Substitutions in a minibinder against a betaproteobacterial ester cyclase

The starting design was a 63-residue minibinder that rested two helices against an ester cyclase from Betaproteobacteria, mostly along the end of the target's chain. All structures here were modelled, and the outcomes are predictions drawn from them, not measurements.

Target: MSDHQAVIRQLYKEGFNQGRLELLDRLCASDFMASPGDKGLAAFAQGVEALRAGFPDVRFEIEDLFGEGDRVAVRWRFEAIHAGPFQGHAATGRRVTQTANVIYQFKEGKIWRAWIQVDRLGLLQQIIP

Starting design: SELKREIIEEAREIIEELNEILRENAEYFNNGGPPPPDKLSEDELVLVLRVVHAAERIIEELQ

Predicted starting complex, target first:
Amino acid sequence: MSDHQAVIRQLYKEGFNQGRLELLDRLCASDFMASPGDKGLAAFAQGVEALRAGFPDVRFEIEDLFGEGDRVAVRWRFEAIHAGPFQGHAATGRRVTQTANVIYQFKEGKIWRAWIQVDRLGLLQQIIP
Amino acid sequence: SELKREIIEEAREIIEELNEILRENAEYFNNGGPPPPDKLSEDELVLVLRVVHAAERIIEELQ
């Protein structure tokens, strides 16, 4: 497992799954940017906080992880219960699934860029009555 | 009955047409940002999703 891949596993296990989002300041470059939406680190962290608020039992599972050069590609999924408000929708109690592909780019040992492809409409469809 | 069968068939056609509209909007919606002029807003997509779910319930109840 490369050093870059180990950082990504720590991001998911400790940052996202355990809610230790202060970890992002250590794992990410100060000029980190996520696509789409040109989200800086604070906006990216706020998105994860919003997800954890809507789905408190969220647990990202890495299904594929590849590294080459300064890039790491991730395929992840989660299952969770819609147990809190999320994007203006009150909790429904429904079990949802979500999948995504992300390419992370490293710069000097830190996460510098993320390109995220996630089925946002598919998640919305699962929580609409 | 024949009436129930006709209603189920109409519901299936509605689902098919609306799922096509959802697919046509998925790429821009998943990428974020404002909708292009020929695409639906988030609120409008929610309305389409509600109709699809209602049609699915009709099929489920009449089978």
């Amino acid at each position: 497992m490369s050093d870059h891949q180990a950082v990504i596993r720590q991001l998911y296990k400790e940052g996202f799954n355990q809610g230790r989002l202060e970890l992002l300041d250590r794992l990410c470059a100060s000029d980190f940017m996520a696509s789409p939406g040109d989200k800086g680190l604070a906006a990216f962290a706020q998105g994860v906080e919003a997800l954890r608020a809507g789905f408190p039992d969220v647990r990202f599972e890495i299904e594929d992880l590849f590294g080459e050069g300064d890039r790491v590609a991730v395929r992840w999924r989660f299952e969770a219960i819609h147990a809190g408000p999320f994007q203006g929708h009150a909790a429904t109690g429904r079990r949802v699934t979500q999948t995504a592909n992300v390419i992370y780019q490293f710069k000097e040992g830190k996460i510098w860029r993320a390109w995220i492809q996630v089925d946002r409409l598919g998640l919305l469809q699962q929580i609409i009555p | 009955s024949e009436l129930k069968r006709e209603i189920i068939e109409e519901a299936r056609e509605i689902i098919e047409e609306l799922n096509e509209i959802l697919r046509e909007n998925a790429e821009y919606f998943n990428n974020g940002g404002p909708p292009p002029p020929d695409k639906l807003s988030e609120d409008e997509l929610v309305l389409v999703l509600r109709v699809v779910h209602a049609a699915e319930r009709i099929i489920e109840e009449l089978q």

On the binder's first helix, L22 lay against target L121, F29 covered target R120, L121 and L124, and N30 hydrogen-bonded to the target backbone at R120 and L121. On the second, V46 and L49 shared target I128, with L49 also reaching target L124 and Q125, while H53 bonded to the target backbone at I128 and P129. Each variant was built on the current lead, meaning the best design so far, and compared with it.

The predicted effect of V46M+R50A was much weaker binding. V46 had sat against target I128, while R50 only grazed target I128 and P129. The variant could not be placed reliably, so there were no new contacts to show whether the longer methionine or the missing arginine was responsible.

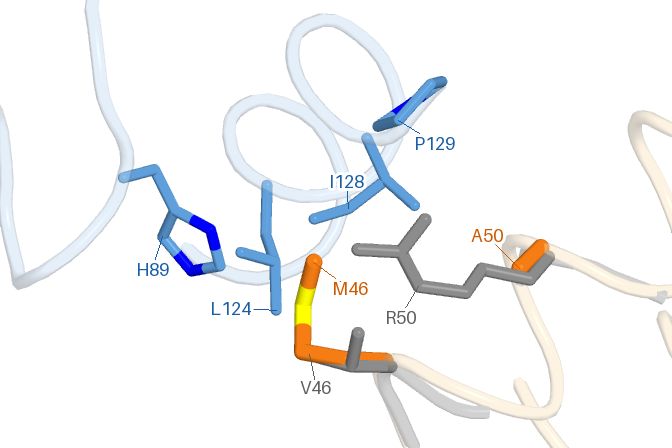
V46M+R50A overlaid on the earlier pose, with old side chains in gray, new ones in orange, and target H89, L124, I128 and P129 in blue. Only one of the repeated predictions is pictured each time, with dashes for its possible hydrogen bonds; the discussion ignores those that don't recur across predictions.

L45K+V46L on the target: predicted impairment, and a large one. Lysine put a charge where L45 had brushed target L121, and leucine lengthened the side chain facing target I128. No dependable binding position emerged, and either substitution could have been the cause.

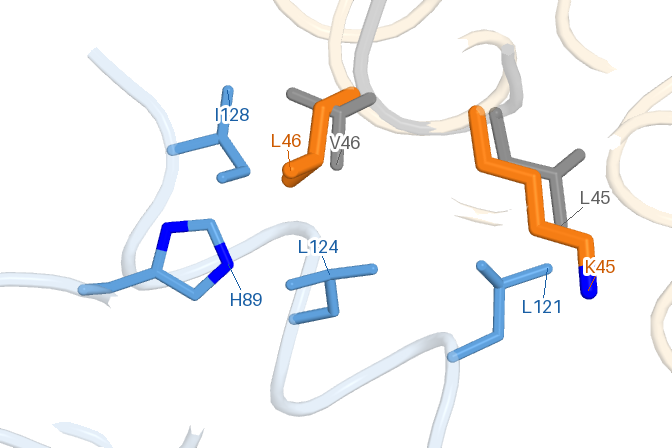
L45K+V46L overlaid on the earlier pose, beside target H89, L121, L124 and I128.

The F29Y+N30D variant's predicted binding fell far short of the current lead's. Its placement was uncertain, but chemistry suggests a reason. Asparagine can donate a hydrogen bond to a backbone carbonyl, whereas aspartate cannot, and it would also bring a negative charge next to target D119. The tyrosine's share could not be separated out.

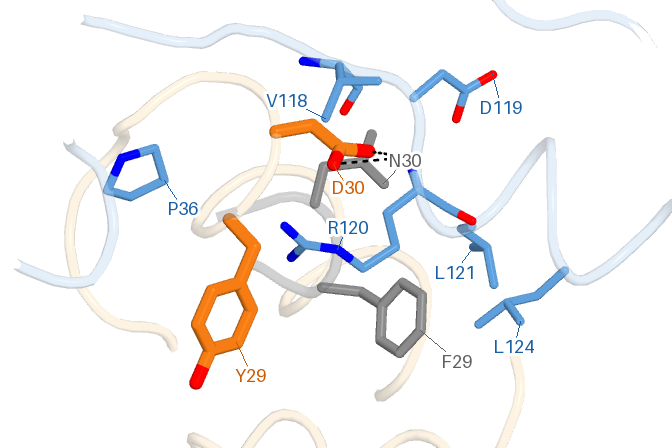
F29Y+N30D with target D119, R120, L121 and L124.

L22M yielded a binder expected to grip the target about as firmly as the current lead. Methionine lay against target L121 just as leucine had, one hydrophobic side chain apparently standing in for another. It was not kept.

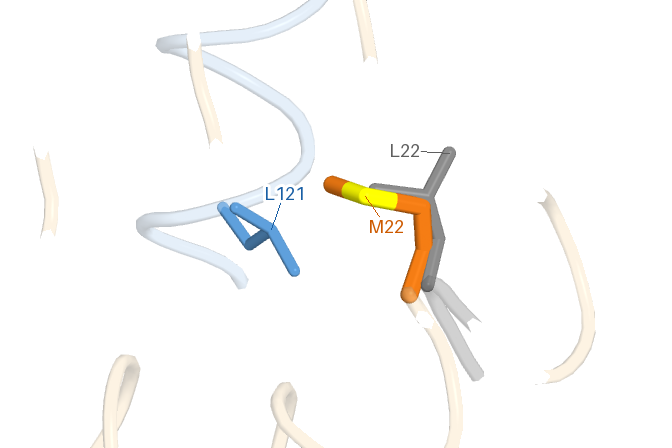
L22M next to target L121.

According to the prediction, N30W made the binder much worse at holding the target. The small amide had fitted against target D119 and R120 while bonding to the backbone, and the tryptophan variant found no convincing fit. A bulky indole probably could not reproduce that close polar geometry.

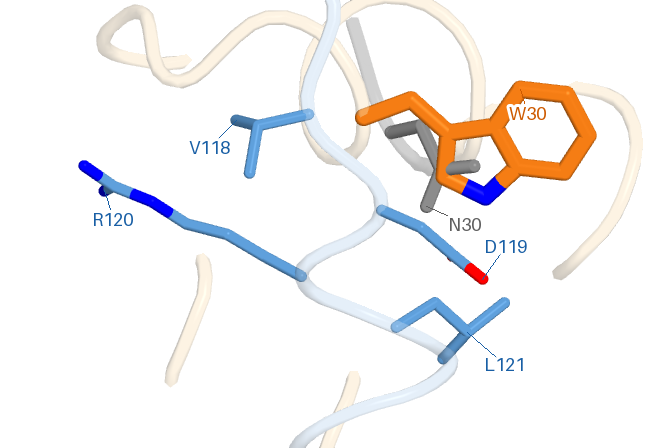
N30W with target V118, D119, R120 and L121.

Following L45P, the binder was expected to bind far less tightly. L45 had made only glancing contact with target L121, yet the variant had no reliable placement. Proline lacks the backbone NH that a helix needs, so distortion of the second helix is a plausible cause. The starting design remained the lead.

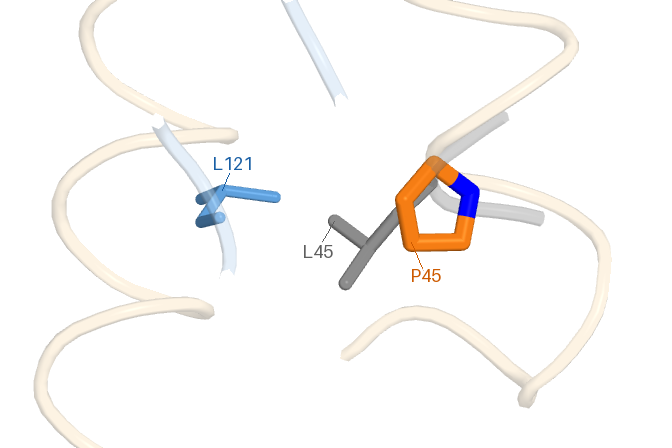
L45P overlaid on the earlier pose, near target L121.

The predicted effect of N31Q+L49I was much stronger binding. The longer glutamine settled against target P36, which N31 had hardly reached, and isoleucine kept leucine's contacts with target L124, Q125 and I128. Elsewhere, binder L22 eased off target L121, and binder H53 off its packing against target Q125 and I128. Extra reach at 31 or a better hydrophobic shape at 49 could explain the gain, but neither was tested alone. This variant became the current lead.

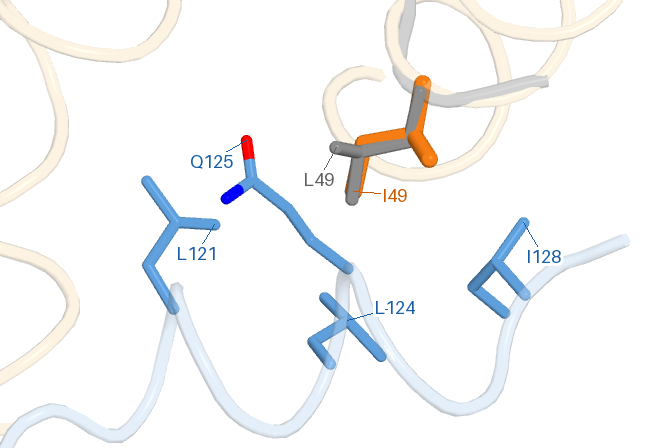
L49I among target L121, L124, Q125 and I128.

A26R+F29Y on the target: predicted improvement. Alanine had scarcely met target L121, whereas arginine lay along it, formed a salt bridge with target D119 and hydrogen-bonded to target Q125. Tyrosine preserved the phenylalanine's contacts and added a hydrogen bond to target Q87. Binder N30 and E42 also gained hydrogen bonds, to target D119 and Q87 respectively, and binder V46 now met target H89. Both substitutions were carried forward. Since tyrosine was accommodated here, N30D looks the likelier problem in the earlier pair.

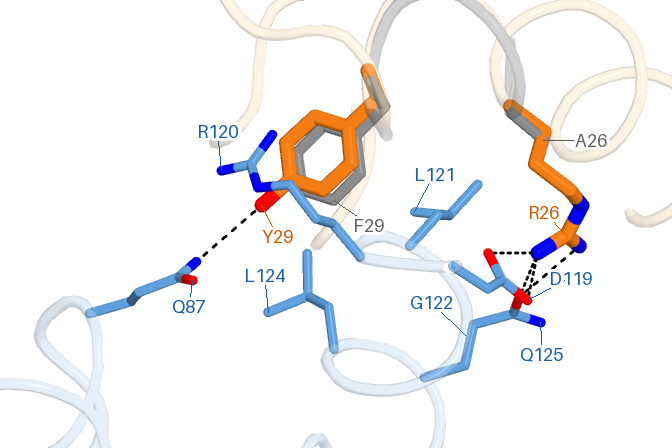
A26R+F29Y with target Q87, D119, R120, L121, L124 and Q125.

In the model, the L22S+H53Y variant's binding underperformed the current lead's by a wide margin. L22 was by now only skimming the target, while H53 bonded to the backbone of target I128 and rested on target P129. No trustworthy complex resulted. Tyrosine may have been unable to keep that bond, or serine may have weakened the binder's own helix.

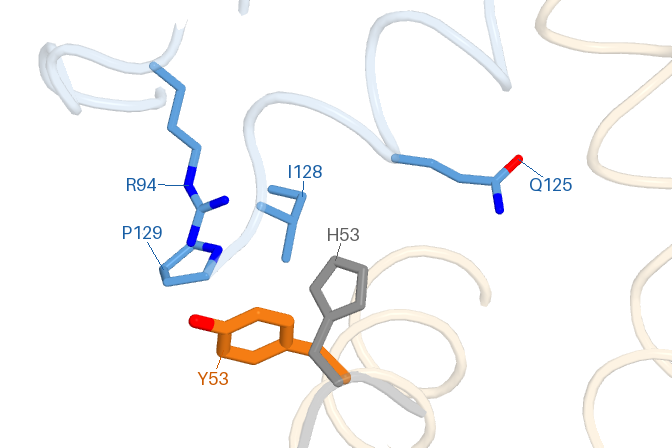
H53Y overlaid on the earlier pose, with target R94, Q125, I128 and P129.

R26Q yielded a binder predicted to grip less firmly than the current lead. Glutamine still lay on target L121 and hydrogen-bonded to target D119, but the salt bridge and the bond to target Q125 were gone. As a single substitution, this was good evidence that arginine's charge and reach mattered here.

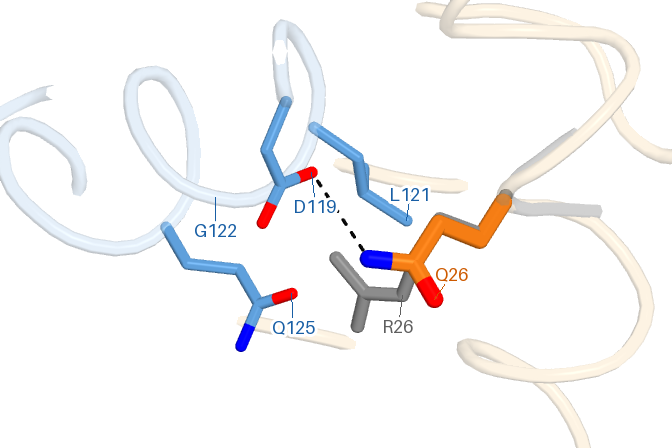
R26Q with target D119, L121, G122 and Q125.

According to the prediction, R23E made the binder better at holding the target. Neither residue kept up any contact with the target, so the interface does not explain the gain. An effect on the binder's own charge balance is possible. E23 was kept in the new lead.

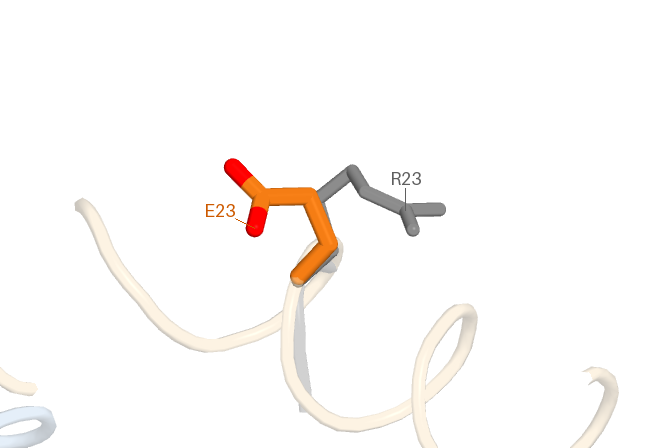
R23E, with no target residue near enough to be drawn.

Following Y29E+E42S, the binder was expected to bind much less tightly. E29 retained the backbone hydrogen bond to target R120 and contact with target L121, but lost the ring's packing against target R120 and L124. S42 merely grazed target L124, and neither position still bonded to target Q87. The pair thus removed both aromatic cover and polar links, which probably accounted for the drop.

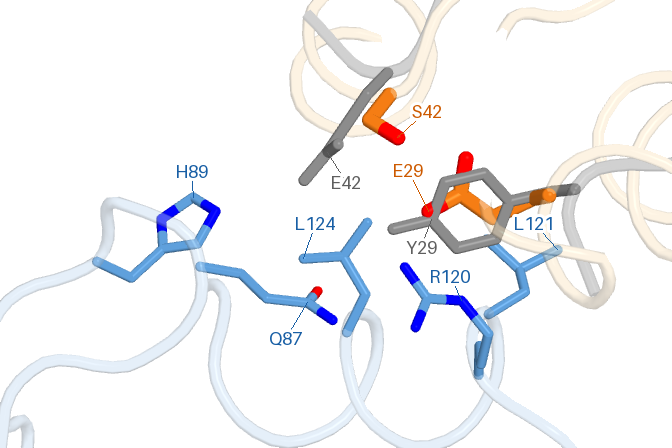
Y29E+E42S with target Q87, H89, R120, L121 and L124.

The predicted effect of G32Y+I49F was much weaker binding. G32 had sat in a loop, just brushing target R120, and I49 had nestled against target L124, Q125 and I128. With no credible placement for the variant, the cause stayed open. Phenylalanine may have crowded that patch, or the loop may have needed glycine's flexibility.

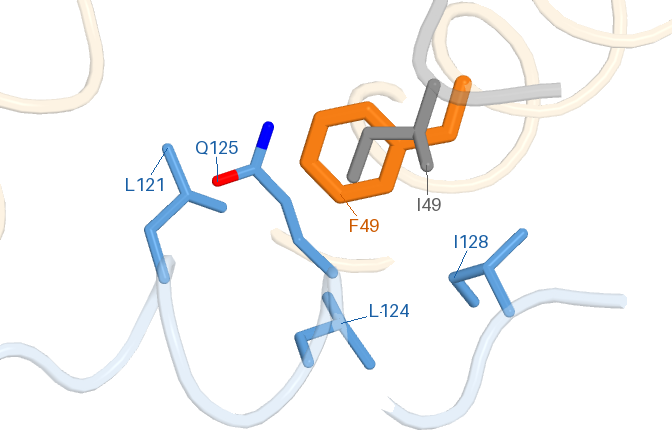
I49F among target L121, L124, Q125 and I128.

Y29W+V46L on the target: predicted impairment, by a large margin. Tryptophan still covered target R120, L121 and L124 but did not bond to target Q87, and binder E42 lost its bond there too. L46 kept target H89 and I128, while both it and binder I49 came away from target L124. The larger side chains may have pushed the surfaces out of register, though their separate effects are unknown.

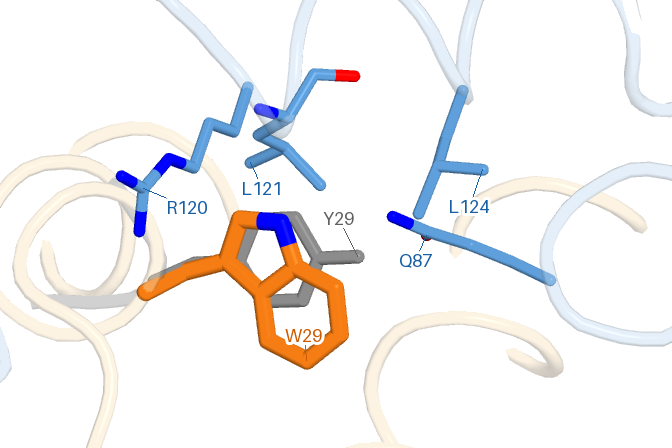
Y29W with target Q87, R120, L121 and L124.

The L22I variant's predicted binding roughly paralleled the current lead's. Both side chains only skimmed target L121 and Q125. Binder H53 picked up packing against target I128 while binder I49 lost it against target L124. As with methionine, this edge position seemed to tolerate a similar hydrophobic residue, and the lead kept L22.

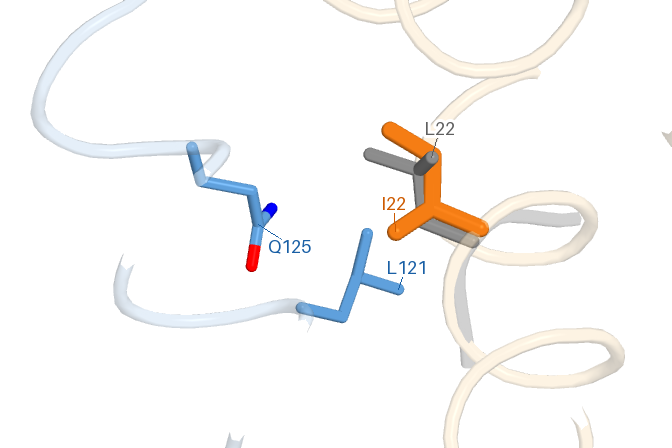
L22I near target L121 and Q125.

R50I+H53R yielded a binder expected to grip less firmly than the current lead. R50 had come to rest against target I128, which the shorter isoleucine hardly reached. R53 kept the histidine's contacts and added a bond to the backbone of target Q125. The lost packing may have outweighed that bond, but the two substitutions were not separated.

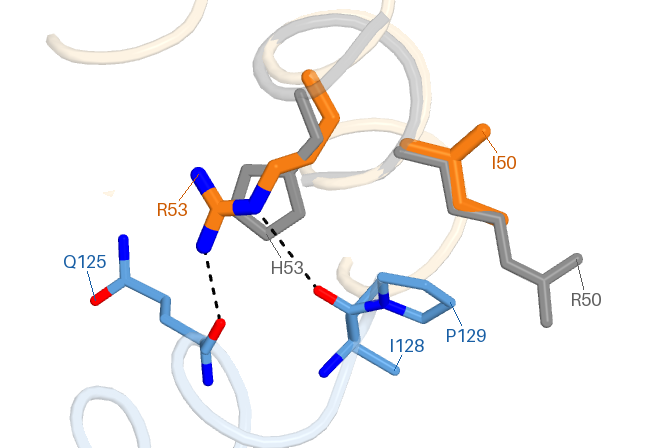
R50I+H53R with target Q125, I128 and P129.

The best design overall was the lead carrying R23E+A26R+F29Y+N31Q+L49I. It had a confidently modelled interface and was predicted to bind far better than the start.

Final design: SELKREIIEEAREIIEELNEILEENREYYNQGGPPPPDKLSEDELVLVIRVVHAAERIIEELQ

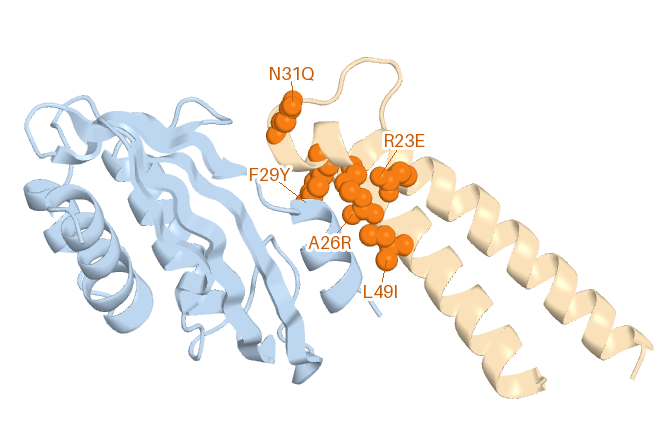
The final complex, with the target in pale blue, the binder in pale orange and the side chains that differ from the start as orange spheres.

Taken together, the predictions favored a binder that covers the target's hydrophobic L121, L124 and I128 and surrounds them with polar bonds. On the first helix, that meant arginine at 26 to pair with target D119, tyrosine at 29 to combine ring packing with a bond to target Q87, and a small amide at 30 for the target backbone. Glutamine at 31, against target P36, was favored jointly with isoleucine at 49, and glutamate at 23 helped without steady contact.

On the second helix, the favored design used E42 to bond to target Q87, compact branched V46 and I49 over target L124 and I128, and R50 and H53 along the end of the target's chain. Binder position 22 accepted similar hydrophobic residues. The predictions argued most directly against tryptophan at 30, proline at 45 and giving up arginine at 26. With less certainty, because the substitutions came in pairs, they also disfavored acidic residues at 29 or 30 and bulkier ones at 29, 46, 49 or 53.